A lone tryptophan, set in a helix of the target, marked a site that also offered aliphatic side chains and several glutamates. The target was a post-transcriptional regulator from Bacillales, possibly a single domain of it, and the binder was a nanobody. All structures and binding effects described here were predicted by computation, not measured.

Target sequence: MEMNDISRQIEELCNSKAEEFALMGYEHITGKSIWECVSENYNENELPPLHQIVNDILTLKVTTYMNWMMVKVYKSTI

Starting nanobody: QVQLQESGGGLVQAGGSLRLSCAASGSTFRIFLSGWYRQAPGKEREFVATIENSDIINYADSVKGRFTISRDNAKNTVYLQMNSLKPEDTAVYYCAVALYNKTGSPVFDAYWGQGTQVTVSS

Predicted complex (target, then binder):
Amino acid sequence: MEMNDISRQIEELCNSKAEEFALMGYEHITGKSIWECVSENYNENELPPLHQIVNDILTLKVTTYMNWMMVKVYKSTI
Amino acid sequence: QVQLQESGGGLVQAGGSLRLSCAASGSTFRIFLSGWYRQAPGKEREFVATIENSDIINYADSVKGRFTISRDNAKNTVYLQMNSLKPEDTAVYYCAVALYNKTGSPVFDAYWGQGTQVTVSS
Repeated sequence: MEMNDISRQIEELCNSKAEEFALMGYEHITGKSIWECVSENYNENELPPLHQIVNDILTLKVTTYMNWMMVKVYKSTI
Repeated sequence: QVQLQESGGGLVQAGGSLRLSCAASGSTFRIFLSGWYRQAPGKEREFVATIENSDIINYADSVKGRFTISRDNAKNTVYLQMNSLKPEDTAVYYCAVALYNKTGSPVFDAYWGQGTQVTVSS
């Protein structure tokens, strides 16, 4: 098992999403930052079911990610 | 940052029952997934059952209908009720949990117990 197969699967999905965005011209996006975006509003004590997490990654729109990134950058420079 | 202690293993005759317990301590509030795995001598460790924090449950085909996973959140304890035991169920049974890592690297940290021996005699 591995319990960490779940992490690998999620990381692979996030990497694939980053590559999808790169093909659209949005380079230098990492799978880690995709995960940060998707998981930002999750309750750490009550994560959604795994199938919902998978769906959230697969349906993430590039505009949603880019808006999130702009807000994140603004907060880190203040 | 989670410690797991299994208990409830032992020797039982075929057709009998055992209940395994896995008590978790430490940073248990981030446990996303709890599960039982087993390893027979000379074989790879194999999945037995999991329960998500959302109560979604999955079983290996070989134990479905015979084993039941459950959780008591007040005690931070996960159970495996094993009924209709067969000699091929003989293995070391491990409890494992996946803790959500808010930083995402890795997304989940896995923690394992030391294992408890289950021996089913014919």

Residues were numbered sequentially along each chain, not by an antibody scheme. Each trial changed the baseline, the best nanobody so far, and was compared with it. At the start, the binder's CDR1 loop reached target Glu44 and a hydrophobic patch around Leu47, CDR2 lay against target Pro49, and CDR3 spanned target Met3, Ile10 and Trp35.

## Trial 1

Serine in place of Phe29 (CDR1) and arginine in place of Thr103 (CDR3) gave a large predicted loss. Phe29 had only grazed target Glu44 and Asn45, and Thr103 target Lys32. The variant could not be placed reliably. Arginine might have repelled that lysine, but such light contacts explained little.

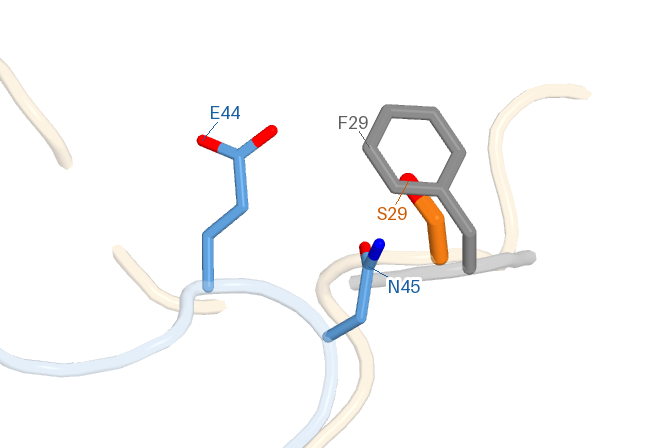
Serine in place of Phe29, overlaid on the baseline pose near target Glu44 and Asn45, with the old side chain gray, the new one orange and target residues blue. Dashes in these pictures mark polar contacts in a single prediction; the text goes by what most predictions agree on, which may be fewer bonds.

## Trial 2

Alanine in place of Ser54 (CDR2), with arginine in place of Lys102 and serine in place of Ala110 (both CDR3), produced a predicted loss. The original residues had, respectively, rested on target Pro49, formed a salt bridge with target Glu44 and touched target Met3. Although the changes were chemically mild, no dependable pose emerged to explain the result.

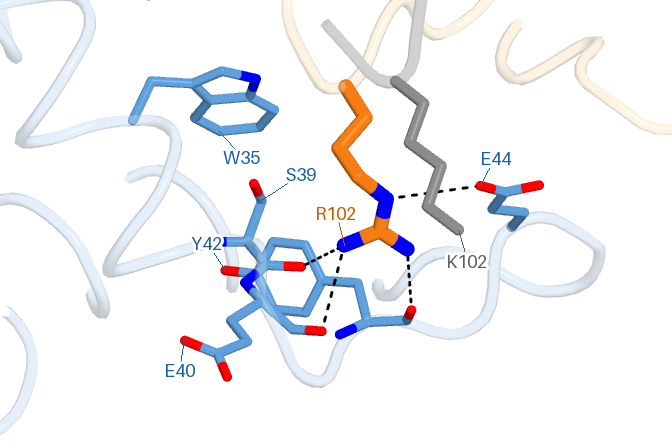
Arginine in place of Lys102, with target Trp35, Ser39, Glu40, Tyr42 and Glu44.

## Trial 3

Serine in place of Phe29, leucine in place of Asn101 (CDR3) and arginine in place of Lys102 led to a large predicted loss. Asn101 had lacked a stable contact, Phe29 had been peripheral, and arginine kept the charge that paired with target Glu44. The old contacts thus suggested no clear cause, and the new pose was uncertain.

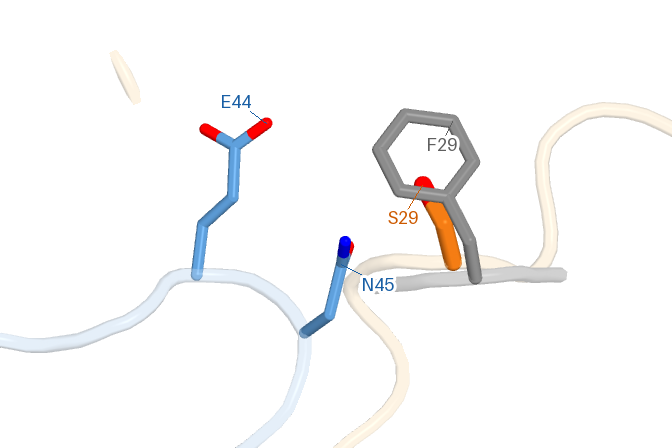
Serine in place of Phe29, overlaid on the baseline pose beside target Glu44 and Asn45.

## Trial 4

With serine in place of Phe29 and leucine in place of Arg30, both in CDR1, the predicted loss was large. Leucine could not reproduce the salt bridge from Arg30 to target Glu44. That may have contributed, though the binding geometry was unresolved.

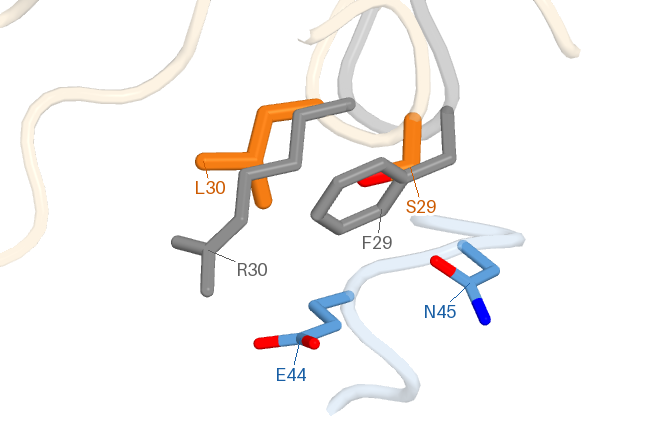
Serine in place of Phe29 and leucine in place of Arg30, overlaid on the baseline pose by target Glu44 and Asn45.

## Trial 5

Two CDR2 changes, aspartate in place of Ser54 and arginine in place of Ile56, brought a large predicted loss. Both original residues had packed against target Pro49. Charged groups were probably poor partners for its nonpolar ring, but no trustworthy pose showed where they went.

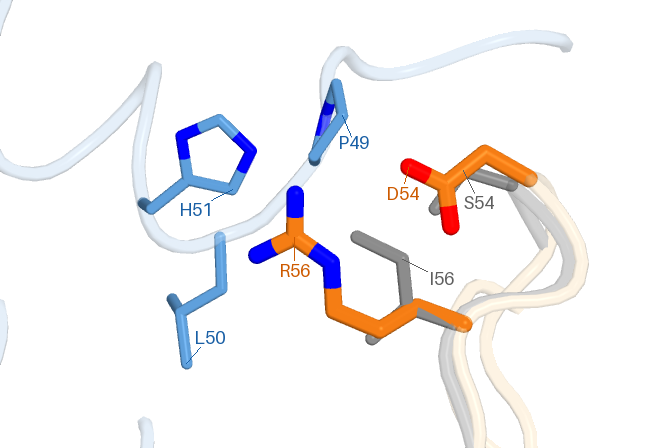
Aspartate in place of Ser54 and arginine in place of Ile56, overlaid on the baseline pose near target Pro49, Leu50 and His51.

## Trial 6

Glycine in place of Glu52 and aspartate in place of Asn53, both in CDR2, caused a large predicted loss. Glycine removed the side chain that had hydrogen-bonded to the backbone of target Leu50. Asn53 had brushed target Glu46 and Leu47, where aspartate risked charge repulsion. Either might explain why the variant found no settled position.

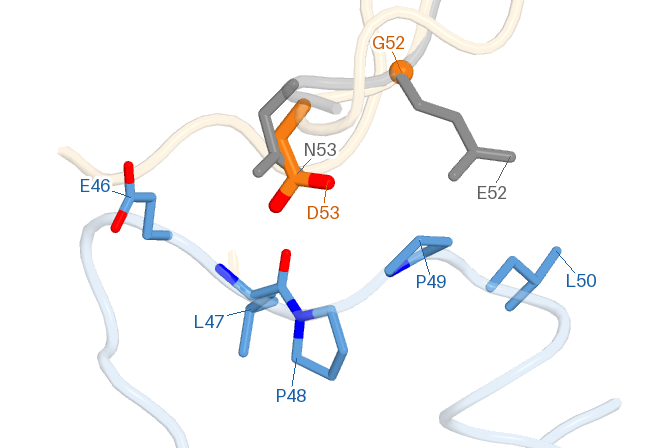
Glycine in place of Glu52 and aspartate in place of Asn53, overlaid on the baseline pose along target Glu46 to Leu50.

## Trial 7

Phenylalanine in place of Leu33 (CDR1), with tyrosine in place of Gly104 and leucine in place of Phe108 (both CDR3), gave a large predicted loss. Leu33 had covered target Met3 and Ile6, and Gly104 had skirted target Glu11 and Trp35. Phe108 had packed against target Ile6 and Leu47, its backbone bonding to target Ser7. Adding two rings and removing another may have spoiled the fit, which could not be modelled with confidence.

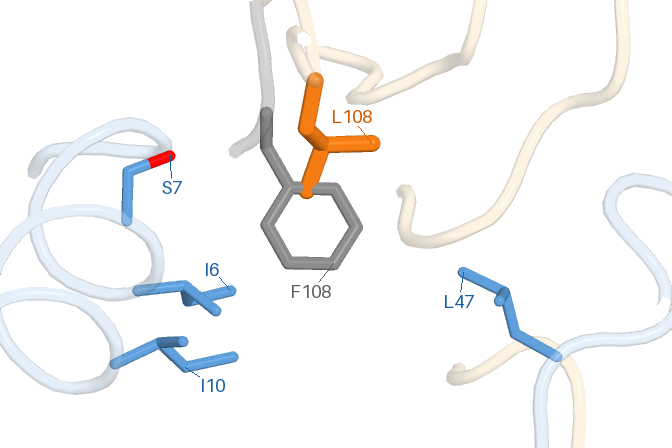
Leucine in place of Phe108, overlaid on the baseline pose among target Ile6, Ser7, Ile10 and Leu47.

## Trial 8

Serine in place of Phe29 and leucine in place of Ala98 (CDR3) gave a large predicted gain, and both entered the baseline. Ala98 had scarcely reached target Met3, whereas leucine packed against Met3 and Ile6, plausibly filling a hydrophobic gap. Ser29 turned a glancing contact into a hydrogen bond with target Asn45, and binder Lys102 gained packing against target Glu44. Serine had accompanied earlier losses, which pointed toward leucine, but neither change was tested alone.

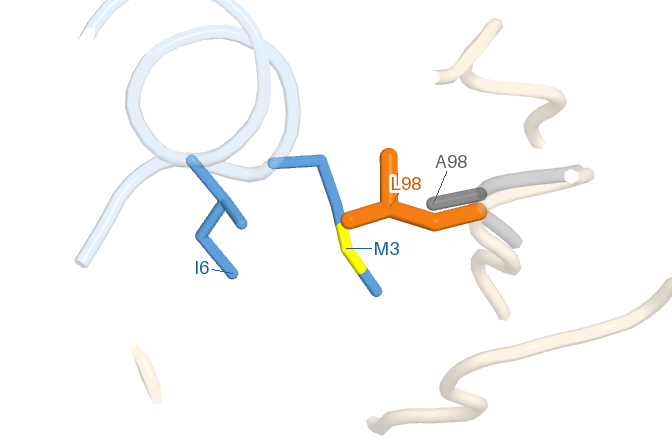
Leucine in place of Ala98, with target Met3 and Ile6.

## Trial 9

Alanine in place of Leu33, lysine in place of Asn53 and threonine in place of Val107 (CDR3) resulted in a large predicted loss. Asn53 had been marginal, but Leu33 had covered target Met3, and Val107 had lain against target Ile10, Glu11 and Trp35. Shortening one and making the other polar probably weakened hydrophobic packing, although the pose remained doubtful.

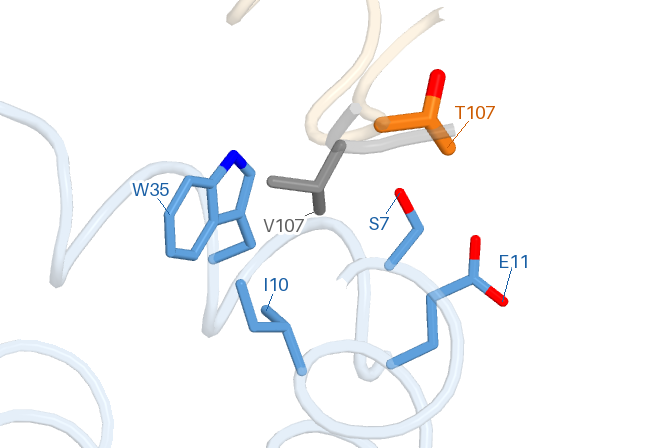
Threonine in place of Val107, with target Ser7, Ile10, Glu11 and Trp35.

## Trial 10

A predicted loss followed from alanine in place of Asn53 and arginine in place of Lys102. Arginine kept the packing against target Glu44 and added a salt bridge, while alanine gave up faint contacts with target Asn45, Glu46 and Leu47. These contacts did not readily explain the outcome.

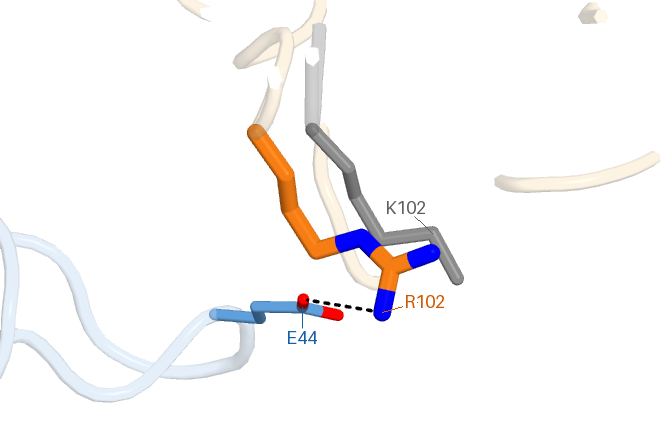
Arginine in place of Lys102, beside target Glu44.

## Trial 11

Leucine in place of Arg30 and glycine in place of Phe108 incurred a large predicted loss, with no credible pose. Arg30 now only skimmed target Glu44 and Asn45, but Phe108 had packed against target Ile6, Ser7, Ile10 and Leu47. Removing its ring, and loosening the backbone bonded to Ser7, seemed the likelier cause.

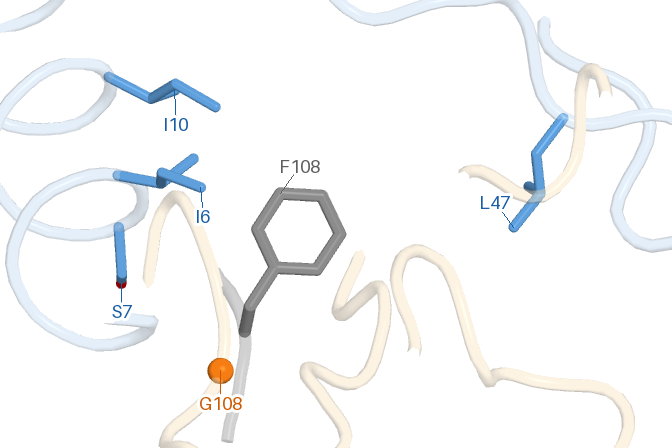
Glycine in place of Phe108, with target Ile6, Ser7, Ile10 and Leu47.

## Trial 12

Tryptophan in place of Glu52, with aspartate in place of Pro106 and isoleucine in place of Ala110 (both CDR3), gave a large predicted loss. Glu52 had bonded to the backbone of target Leu50. Pro106 had lightly touched target Ser7 and Glu11, and Ala110 target Met3 and Asn4. The variant's placement was unreliable, perhaps reflecting the missing carboxylate, added bulk or repulsion from Glu11.

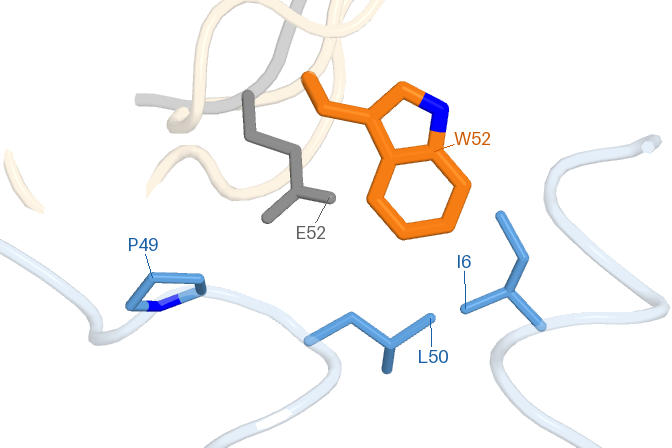
Tryptophan in place of Glu52, with target Ile6, Pro49 and Leu50.

## Trial 13

For glycine in place of Pro106 and proline in place of Val107, the predicted loss was large. Pro107 retained packing against target Ile10, Glu11 and Trp35, but valine's backbone hydrogen bonds to target Ser7 and Glu11 disappeared; proline has no amide hydrogen to donate. Gly106 only grazed Glu11. Binder Ser29, Thr103 and Phe108 also lost contacts with target Asn45, Lys32 and Ile6, respectively, suggesting that the flexible glycine, or the pair together, unsettled the fit.

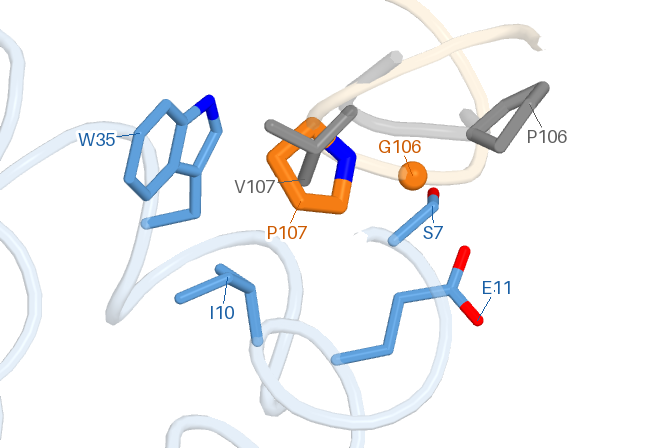
Glycine in place of Pro106 and proline in place of Val107, with target Ser7, Ile10, Glu11 and Trp35.

## Trial 14

Arginine in place of Gly104 and leucine in place of Phe108 led to a large predicted loss and an indeterminate pose. Arginine may have been too bulky where glycine had passed target Glu11 and Trp35. Leucine, though hydrophobic, may have underfilled the ring's space between target Ile6, Ile10 and Leu47.

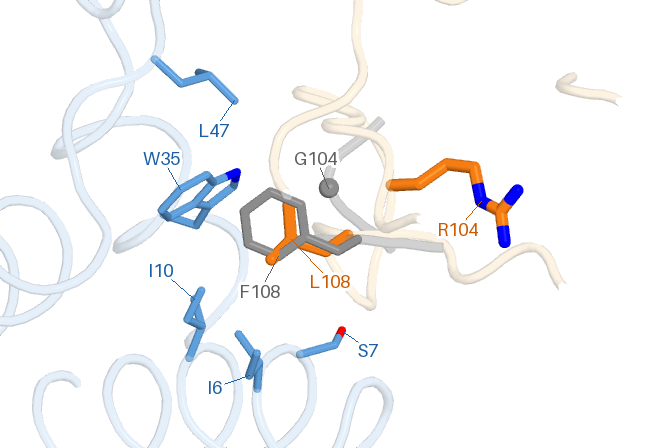
Arginine in place of Gly104 and leucine in place of Phe108, with target Ile6, Ser7, Ile10, Trp35 and Leu47.

## Trial 15

Serine in place of Asn53, leucine in place of Tyr100 (CDR3) and proline in place of Val107 yielded a predicted gain, and all were carried forward. Leu100 kept tyrosine's packing against target Trp35 and Leu47 but no longer reached Glu44. Binder Ser29 switched its hydrogen bond from target Asn45 to Glu44, binder Lys102 left Glu44, and binder Phe32 gained target Pro49. Ser53 just brushed target Leu47.

Pro107 again kept valine's packing without its backbone bonds, so losing those bonds was tolerable here. With Pro106 retained, the consecutive prolines may have stiffened the loop, although no single change could be credited.

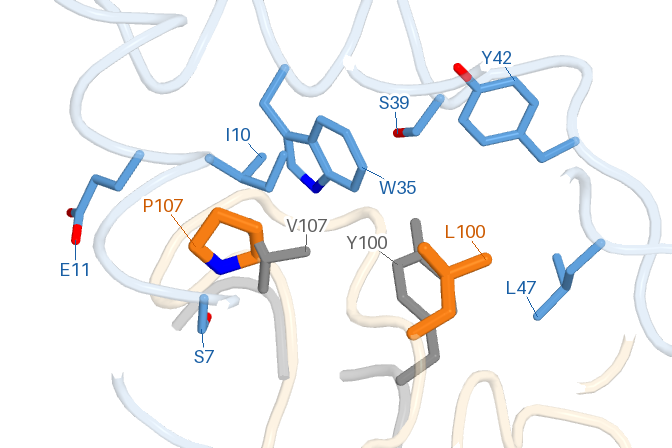
Leucine in place of Tyr100 and proline in place of Val107, with target residues including Ile10, Glu11, Trp35 and Leu47.

## Trial 16

Arginine in place of Lys102 and proline in place of Ser105 (CDR3) produced a predicted gain and joined the baseline. Lysine had packed against target Ser39 and Tyr42 and bonded to the backbone of Glu40 and Tyr42; arginine bonded to the backbone of Ser39 and Tyr42. Ser105 had hardly met target Glu11, whereas proline packed against Glu11 and Lys32, and binder Gly104 gained a backbone hydrogen bond to Lys32. Proline may have braced the loop, while arginine's mixed history left its contribution uncertain.

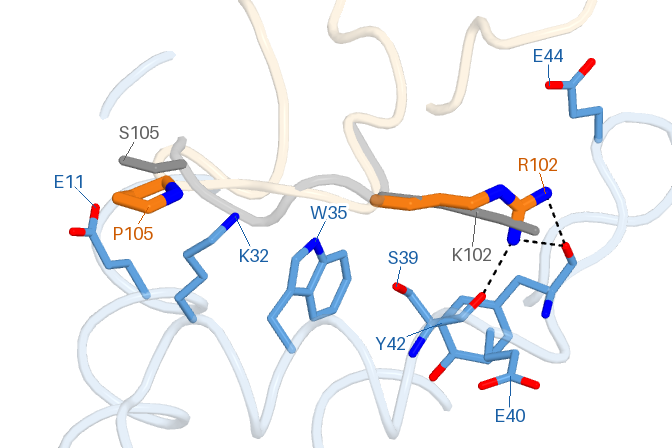
Arginine in place of Lys102 and proline in place of Ser105, with target residues including Glu11, Lys32, Ser39 and Tyr42.

## Trial 17

Leucine in place of Ser29, phenylalanine in place of Leu98 and lysine in place of Arg102 brought a large predicted loss. Leu29 could not keep serine's hydrogen bond to target Glu44. Phe98 touched target Met3 but lost Ile6, suggesting that a rigid ring fitted less well than leucine. Lys102 resumed its backbone contacts with target Glu40 and Tyr42, and binder Phe108 lost its packing against target Trp35.

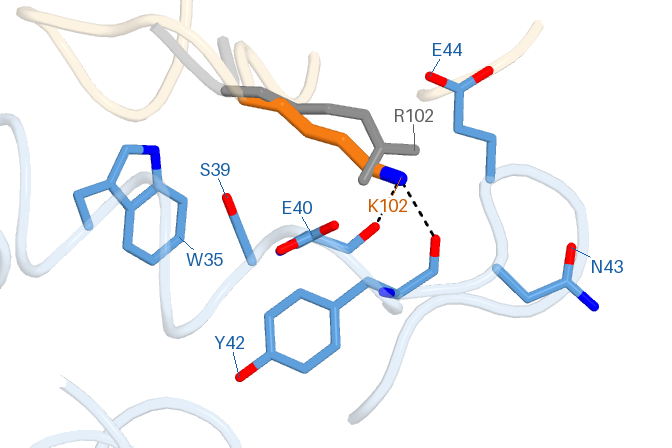
Lysine in place of Arg102, with target residues including Ser39, Glu40 and Tyr42.

## Trial 18

Isoleucine in place of Leu33, glycine in place of Ser53 and phenylalanine in place of Leu100 gave a large predicted loss. Ile33 still covered target Met3, while Gly53 lost a faint contact with target Leu47. Phe100 kept target Trp35 and Leu47 and added Ser39, Tyr42 and Glu44, but binder Ser29 lost its hydrogen bond to Glu44. The ring may have crowded that region; the broader contact alone did not account for a loss.

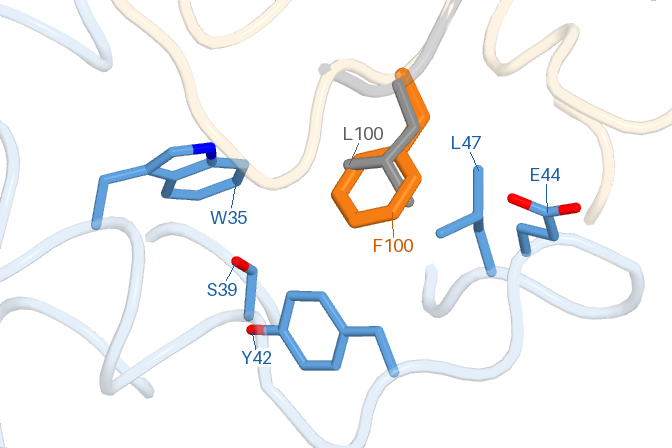
Phenylalanine in place of Leu100, with target Trp35, Ser39, Tyr42, Glu44 and Leu47.

## The resulting design

The best design overall came from trial 16, with a confidently modelled interface and a large predicted gain over the start. It carried the new residues Ser29, Ser53, Leu98, Leu100, Arg102, Pro105 and Pro107.

Final nanobody: QVQLQESGGGLVQAGGSLRLSCAASGSTSRIFLSGWYRQAPGKEREFVATIESSDIINYADSVKGRFTISRDNAKNTVYLQMNSLKPEDTAVYYCAVLLLNRTGPPPFDAYWGQGTQVTVSS

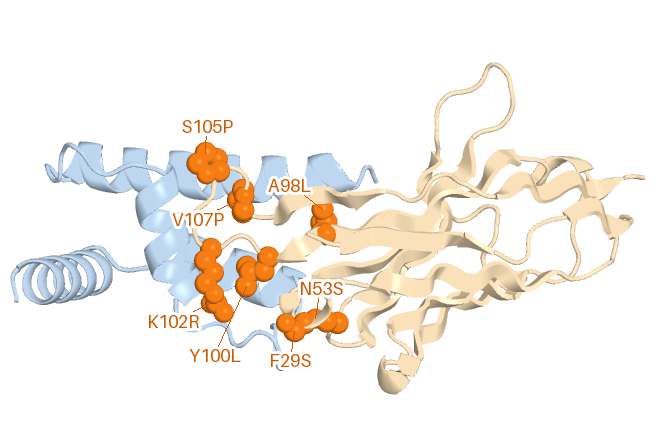
The final complex, with the target pale blue, the binder pale orange and side chains differing from the start as orange spheres.

The predictions favored close hydrophobic packing. Binder Leu33 and Leu98, with framework Tyr37 and Trp112, surrounded target Met3. Binder Leu100, Pro107 and Phe108 covered target Trp35, while binder Phe32 and Ile56 met target Pro49. Leucine appeared to suit binder positions 98 and 100, an aromatic ring 108, and prolines 105 to 107.

The favored polar contacts ran from a small hydroxyl side chain at binder position 29 to target Glu44, from binder Glu52 to the backbone of target Leu50, and from binder Arg102 to the backbone of target Ser39 and Tyr42. Since changes always came in groups, individual preferences remained inferences. On that basis, the predictions argued against shrinking binder Phe108, replacing Glu52, enlarging Gly104, exchanging Pro106 for glycine or aspartate, or placing charges against target Pro49.